Q: The target is single-stranded DNA-binding protein from the Terrabacteria group.

Target sequence: MAVRGLNKVFLIGNLGADPEMRYTPSGRAVTTFRLAVSRTWKDPNTGEQQQDTQWFRVVAWAQLAEICNRYLSRGRQVFVEGRLQTRSWEGQDGTRRYVTEVVAQDVVLLGAAPAVAEELPAIDLGVPPEEGLEEEEELPF

Starting binder: SEYELSPEVKERLRRIAKRMEEALKIAGIDISAEEIFEEIKAIAKGESKYNLYIEIRRNEDGSYMVDANFPKKYLR

Predicted complex (target, then binder):
Amino acid sequence: MAVRGLNKVFLIGNLGADPEMRYTPSGRAVTTFRLAVSRTWKDPNTGEQQQDTQWFRVVAWAQLAEICNRYLSRGRQVFVEGRLQTRSWEGQDGTRRYVTEVVAQDVVLLGAAPAVAEELPAIDLGVPPEEGLEEEEELPF
Amino acid sequence: SEYELSPEVKERLRRIAKRMEEALKIAGIDISAEEIFEEIKAIAKGESKYNLYIEIRRNEDGSYMVDANFPKKYLR
């Protein structure tokens, strides 16, 4: 469920697998990928190293979808700016299902300097699988 | 060195850090764009224990909620 008002997310993480690009029924390009955001800390009582990994599903549209499909691959570290979008649909068993995704507005490759021959536009990545996802009637994209 | 961000990428990140500074300040968190940029560089070099996660929501009543994995080392 989308909350009215400003919604911003900033992430750095690594791709868990190659991105997947597809086209919606309306013909718009969409690329999705999963981003692992890991953090470590030391338990102050035991001194043991602790680790937690959160996974985020990132969705990119149109031009940014094509850029990310072209330049991203498993293991790449990226910065993502975007917003959270929660969507729902009715499952085959009649229950209401929910997923929360990051709709990317900007993606920046980090890590070793890439050998990229062209400029990377500052445009985000768009859309998860179509089931349960409905674009707003007037997209701000 | 495995972490040679291009000047172009650095410029993008500085503009992004400025946007982050502004959003966080509105949400009541006072961290400079320079500090944000240095943290991003540290993460890219593998020198930070944390990857970045910052979520900022503006509630309907105008208040803000922030959920973030800020490094505690800056607050002690």

All structures and binding effects here are predicted by computation, not measured.

The first mutant edits the binder with R12→V, M20→L, L52→Q and R58→Q. What happens?

A: Binder R12 forms a salt bridge with target D106, M20 and L52 lie against target F10 and F79, and R58 makes a backbone hydrogen bond with target L6. Predicted binding is greatly reduced, with no reliable placement on the target. Losing the salt bridge and putting polar glutamine on a hydrophobic patch may both contribute. The starting binder remains the working design.

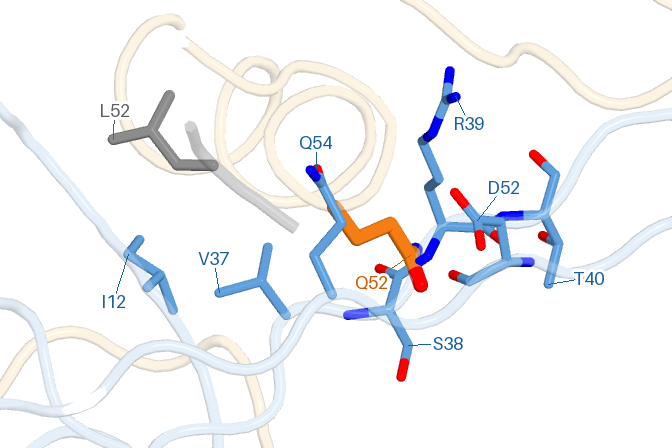
L52→Q, overlaid on the earlier pose near target I12, V37 and S38, with the old side chain gray, the new one orange and target residues blue. Each close-up shows one of several predicted models, with close polar atoms joined by dashes; the text counts only contacts that most of the models share.

Q: What about R19→V with Y53→D?

A: R19 pairs with the target's acidic E81 and D106, while Y53 rests on target L11 and F56. This mutant's predicted binding is sharply reduced, and its pose is uncertain. Valine cannot form salt bridges, and aspartate probably suits the nonpolar surface poorly.

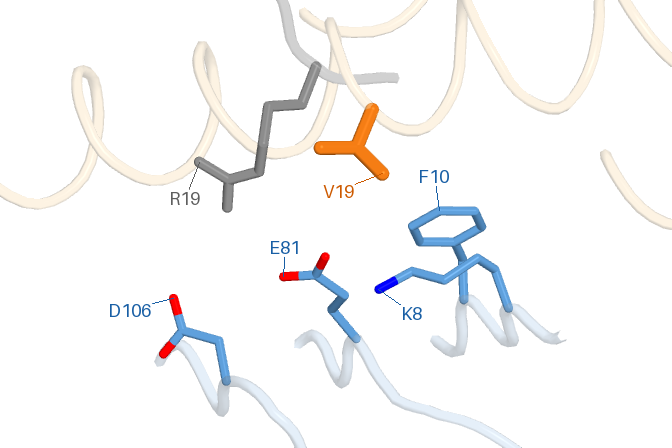
R19→V beside target K8, F10, E81 and D106.

Q: And I16→H, K49→P, I54→V and E55→I?

A: I16 touches target F79, K49 bonds through its backbone to target T40, I54 sits on target F10, and E55 meets target V9 and L84. Predicted binding is improved, making this the working design. H16 adds hydrogen bonds to target E81 and D106, and I55 also reaches target F56. V54 keeps the old contacts, while P49 loses the backbone bonding. Better matching of polar and nonpolar surfaces may explain the gain, but no single edit can be credited.

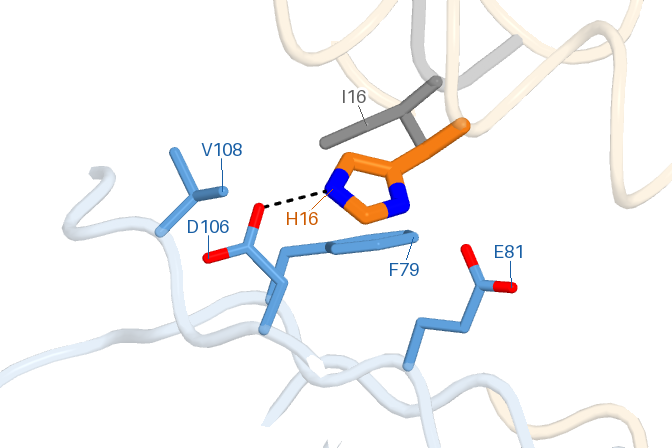
I16→H among target F79, E81, D106 and V108.

Q: How do R12→E, L13→T, I40→Q and D67→S fare?

A: R12 pairs with target D106, L13 covers target F79, V108 and L110, I40 contacts target I12 and F79, and D67 grazes target R39. The result is a large reduction in predicted binding, without a dependable pose. Charge repulsion at position 12 and weaker hydrophobic packing are plausible causes.

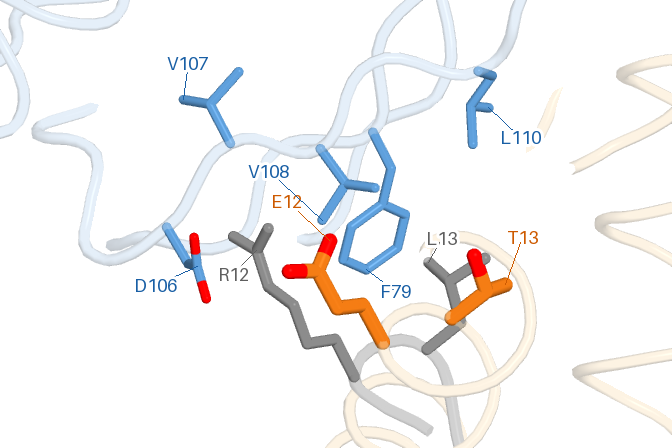
R12→E and L13→T near target F79, D106, V108 and L110.

Q: What do R19→D and N51→I do?

A: R19 has a salt bridge to target E81, and N51 lies against target I12 and V37. Predicted binding is reduced. I51 retains that packing, but D19 puts a negative charge beside target E81, so attraction turning into repulsion is the likelier cause.

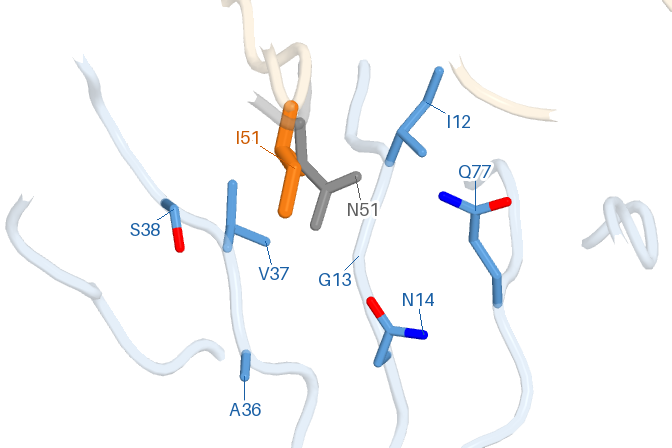
N51→I near target I12, V37 and S38.

Q: Suppose the edits are P49→N and Y53→K?

A: P49 only brushes target T40 and Q51, and Y53 now rests on target V37 and R39. The pair improves predicted binding and is carried into the working design. N49 restores backbone bonding to target T40, while K53 lies along target L11 and F56 and hydrogen-bonds to target Q54. A better anchored loop could help, as could lysine's combination of a nonpolar stem and a polar tip.

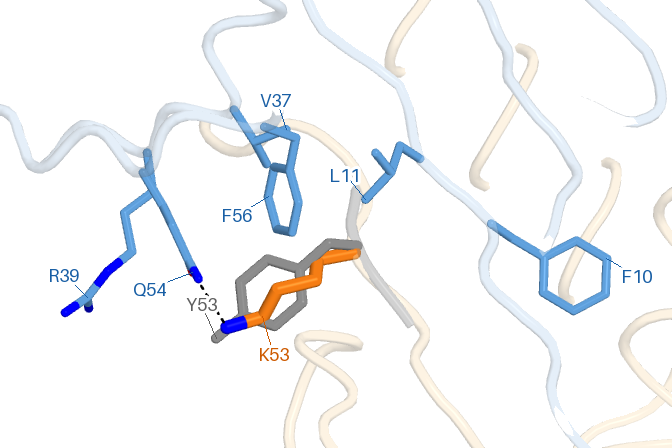
Y53→K with target L11, V37, R39, Q54 and F56.

Q: What follows from Y3→V, K53→E, V54→A and R57→H?

A: Y3 skims target G111, K53 bonds to target Q54, V54 contacts target F10, and R57 meets target N7 and L84. Predicted binding is strongly reduced. V3 touches target G111, E53 keeps its packing but loses the hydrogen bond, and H57 hardly reaches the target. A54 still meets target F10, presumably covering less of it. Several losses along the binder's strand may add up.

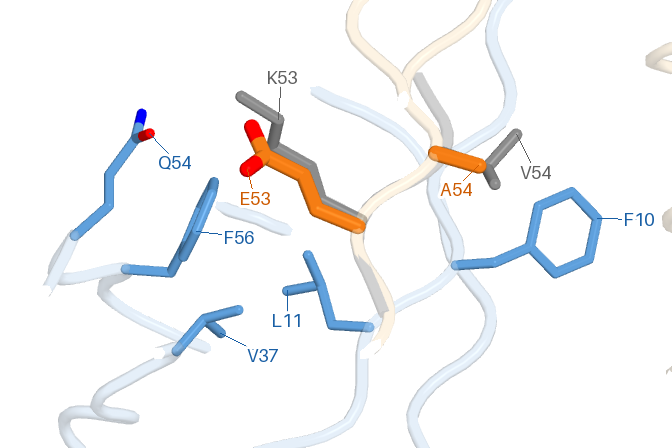
K53→E and V54→A facing target F10, L11, Q54 and F56.

Q: How about Y3→K, H16→Q, M20→I and R57→Q?

A: Y3 grazes target G111, H16 bonds to target E81 and D106, M20 covers target F10 and F79, and R57 touches target N7 and L84. Predicted binding is about unchanged, so the working design stays. Q16 keeps the hydrogen bonds and I20 the packing, suggesting that similar chemistry suffices. Q57 still touches target L84, while K3 has no lasting contact.

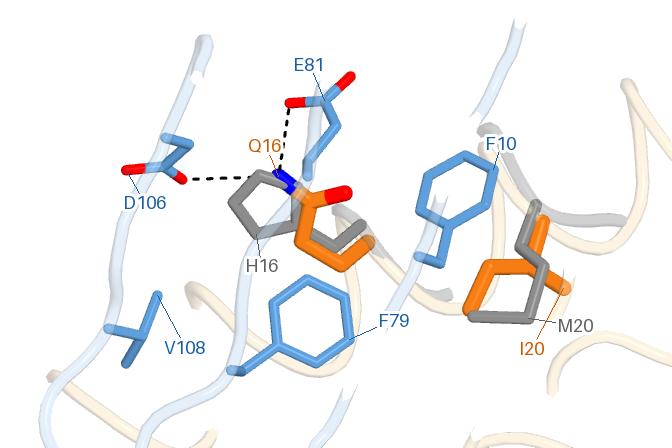
H16→Q and M20→I by target F10, F79, E81 and D106.

Q: And A23→D with N49→D?

A: A23 lightly touches target L6 and K8, and N49 bonds to the backbone of target T40. There is little change in predicted binding. D49 keeps the backbone pairing, and D23 gains a salt bridge with target K8, perhaps offset by the cost of shedding water from the charges.

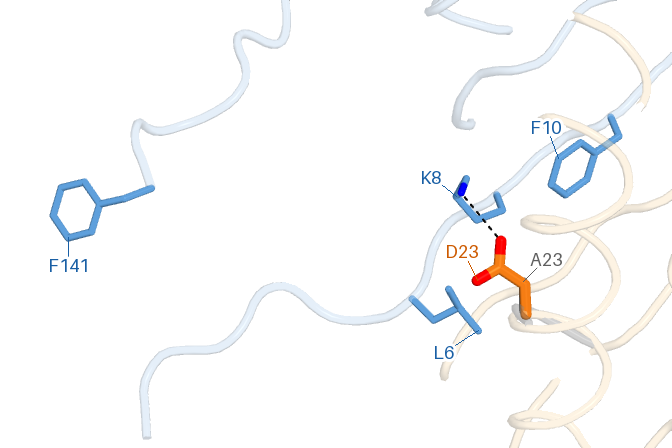
A23→D near target L6, K8 and F10.

Q: What is the effect of L24→F and R58→E?

A: L24 has no consistent target contact, while R58 pairs with the backbone of target L6. Predicted binding stays much the same. F24 also stays clear, and E58 keeps the pairing and adds a hydrogen bond to the same residue. The charge reversal is probably tolerated because the pairing uses main-chain atoms.

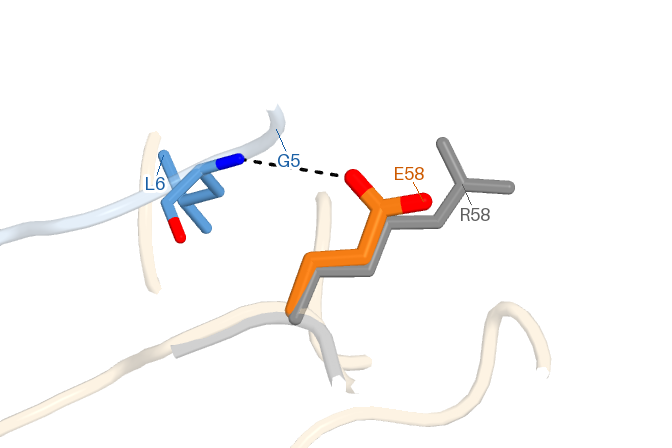
R58→E alongside target G5 and L6.

Q: What comes of I40→M, I43→P, L52→I and I55→E?

A: I40, I43 and L52 gather around target I12, and I55 contacts target V9, F56 and L84. Here predicted binding is greatly reduced. M40 and I52 hold their contacts, but P43 leaves target I12, E55 loses target F56, and binder A44 parts from target L110. Proline may distort the second helix, and glutamate probably suits the hydrophobic patch less well.

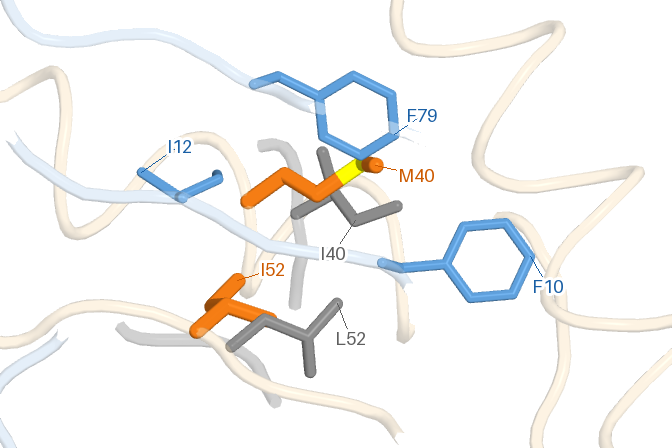
L52→I and I40→M around target F10, I12 and F79.

Q: And the mutant with N51→E and M65→S?

A: N51 touches target I12, G13 and V37 and pairs with the backbone of target S38; M65 makes no stable contact. These edits leave predicted binding essentially unchanged. E51 keeps the pairing and trades packing for hydrogen bonds to target S38 and Q77, apparently an even exchange.

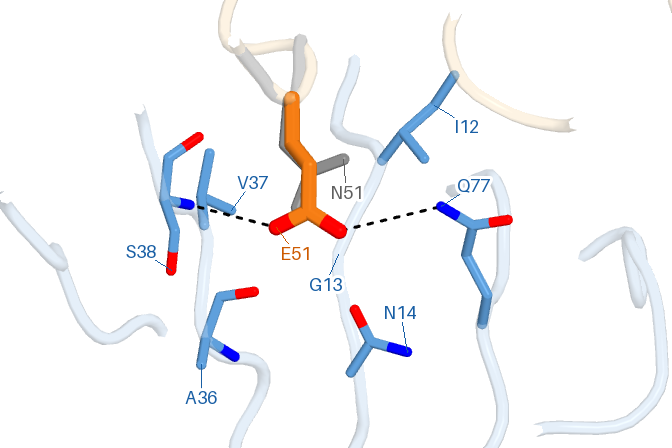
N51→E near target I12, V37, S38 and Q77.

Q: What happens with L13→Y and K53→R?

A: L13 nestles against target F79, V108 and L110, and K53 contacts target L11, F56 and Q54. Predicted binding is severely reduced, and no trustworthy pose emerges. Tyrosine may be too bulky for the leucine's site, though arginine's broader tip could also be responsible.

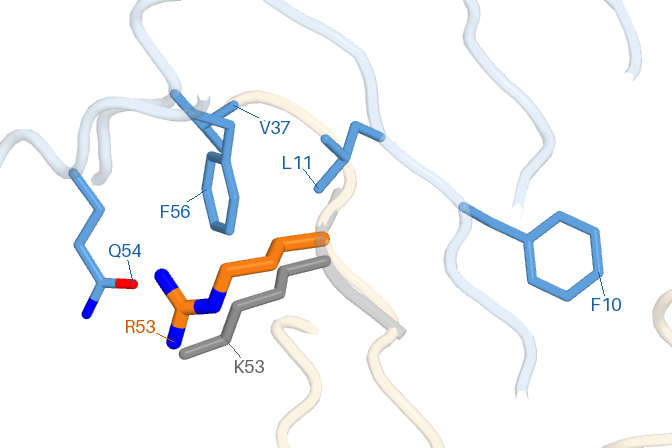
K53→R by target L11, Q54 and F56.

Q: What if N49→P accompanies N51→E?

A: N49 and N51 pair with the backbone at target T40 and S38, respectively. Predicted binding holds roughly steady. Both pairings survive, which may explain the tolerance. This also hints that Y53→K mattered more than P49→N in their shared gain.

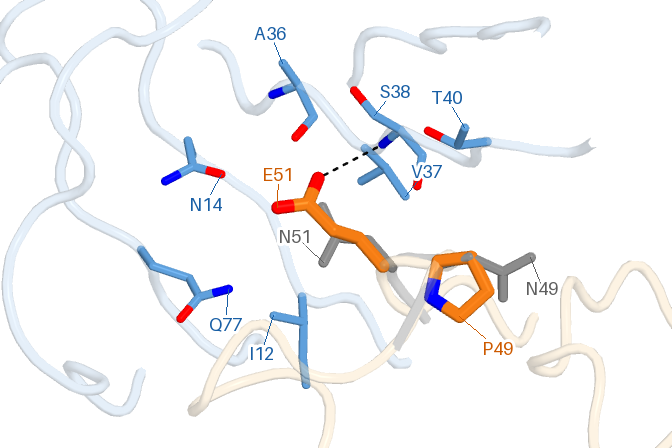
N51→E and N49→P beside target V37, S38 and T40.

Q: How do H16→I, A44→V, N49→P and R58→E turn out?

A: H16 bonds to target E81 and D106, A44 touches target L110, and N49 and R58 pair with target T40 and L6. No clear change in predicted binding results. V44, P49 and E58 preserve those contacts, while I16 leans on target F10 and F79. That packing may compensate for histidine's lost hydrogen bonds.

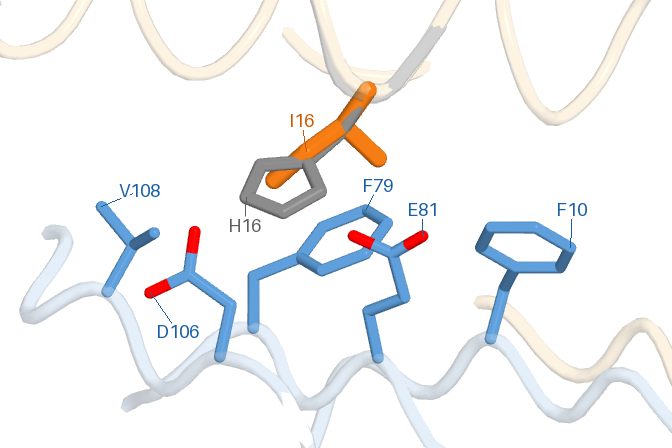
H16→I amid target F10, F79, E81 and D106.

Q: What about R12→I, I43→Y, N49→W and V54→D?

A: In order, the old residues contact target D106, I12, T40 and F10. Predicted binding is heavily reduced, leaving the binder's position unresolved. The missing salt bridge and a charge against target F10 are likely burdens, and the larger rings might add crowding.

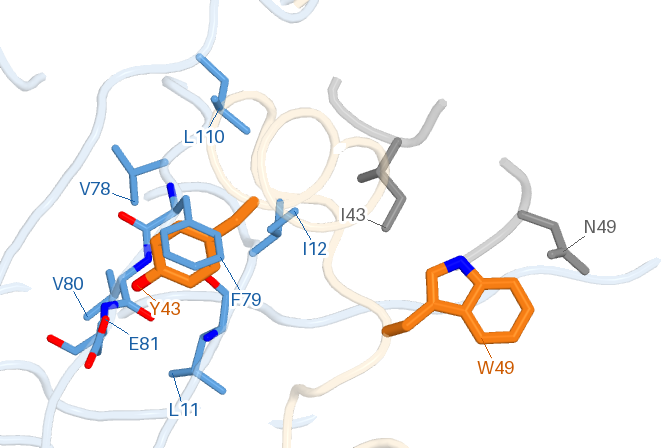
N49→W and I43→Y, overlaid on the earlier pose, with target I12, F79 and L110.

Q: And H16→I together with N51→G?

A: H16 bonds to target E81 and D106, and N51 contacts target I12, G13, V37 and S38. Predicted binding is nearly unchanged. I16 again settles on target F10 and F79, and G51 keeps the backbone bond to target S38, suggesting that position 51 needs no side chain.

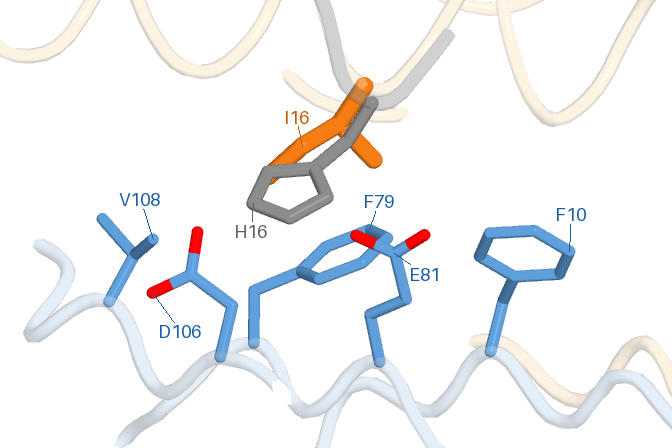
H16→I with target F10, F79, E81 and D106.

Q: What do L5→D, I43→F, K53→L and V54→Y give?

A: L5 rests on target L110, I43 on target I12 and V54 on target F10, while K53 bonds to target Q54. They give far weaker predicted binding and no credible pose. The aromatic rings may crowd the interface, aspartate is a poor hydrophobic partner, and leucine cannot make lysine's hydrogen bond, but these effects cannot be separated.

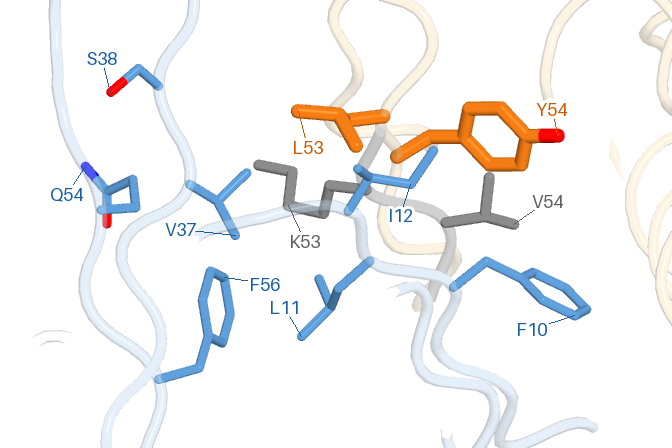
K53→L and V54→Y near target F10, L11, Q54 and F56.

Q: Which design is best overall?

A: The working design carrying I16→H, K49→N, Y53→K, I54→V and E55→I. Its predicted binding is improved over the start, and its interface is modelled with confidence.

Final binder: SEYELSPEVKERLRRHAKRMEEALKIAGIDISAEEIFEEIKAIAKGESNYNLKVIIRRNEDGSYMVDANFPKKYLR

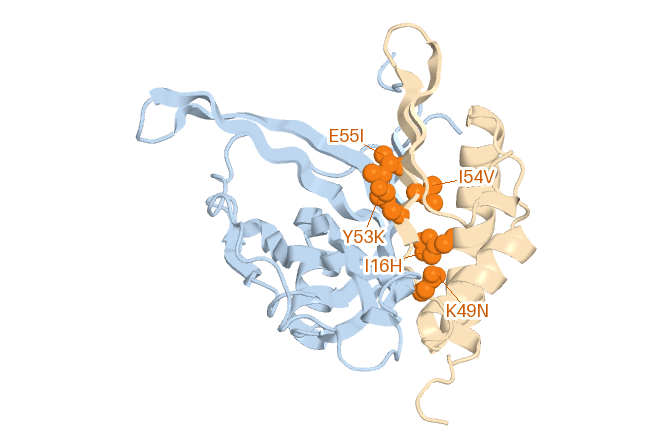
The whole final complex, with the target pale blue, the binder pale orange and side chains that differ from the start as orange spheres.

Q: What does this target want from a binder?

A: The predictions favor backbone pairing from binder positions 49 to 58, against target T40, S38, I12, F10, K8 and L6. Side chains at binder positions 49, 51 and 58 can vary. Between them, the favored set is leucine at 52, lysine at 53, valine or isoleucine at 54, and isoleucine at 55.

On the binder's helices, they favor medium-sized hydrophobic residues at 13, 20, 40 and 43, covering target F10, I12, F79, V108 and L110, and arginines at 12 and 19, facing target D106 and E81. Binder position 16 can offer either hydrogen bonds or hydrophobic packing.

Because the edits come in groups, the warnings are inferences: avoid acids opposite the target's acidic pair, polar residues or bulky rings at the core hydrophobic positions, and proline within the second helix.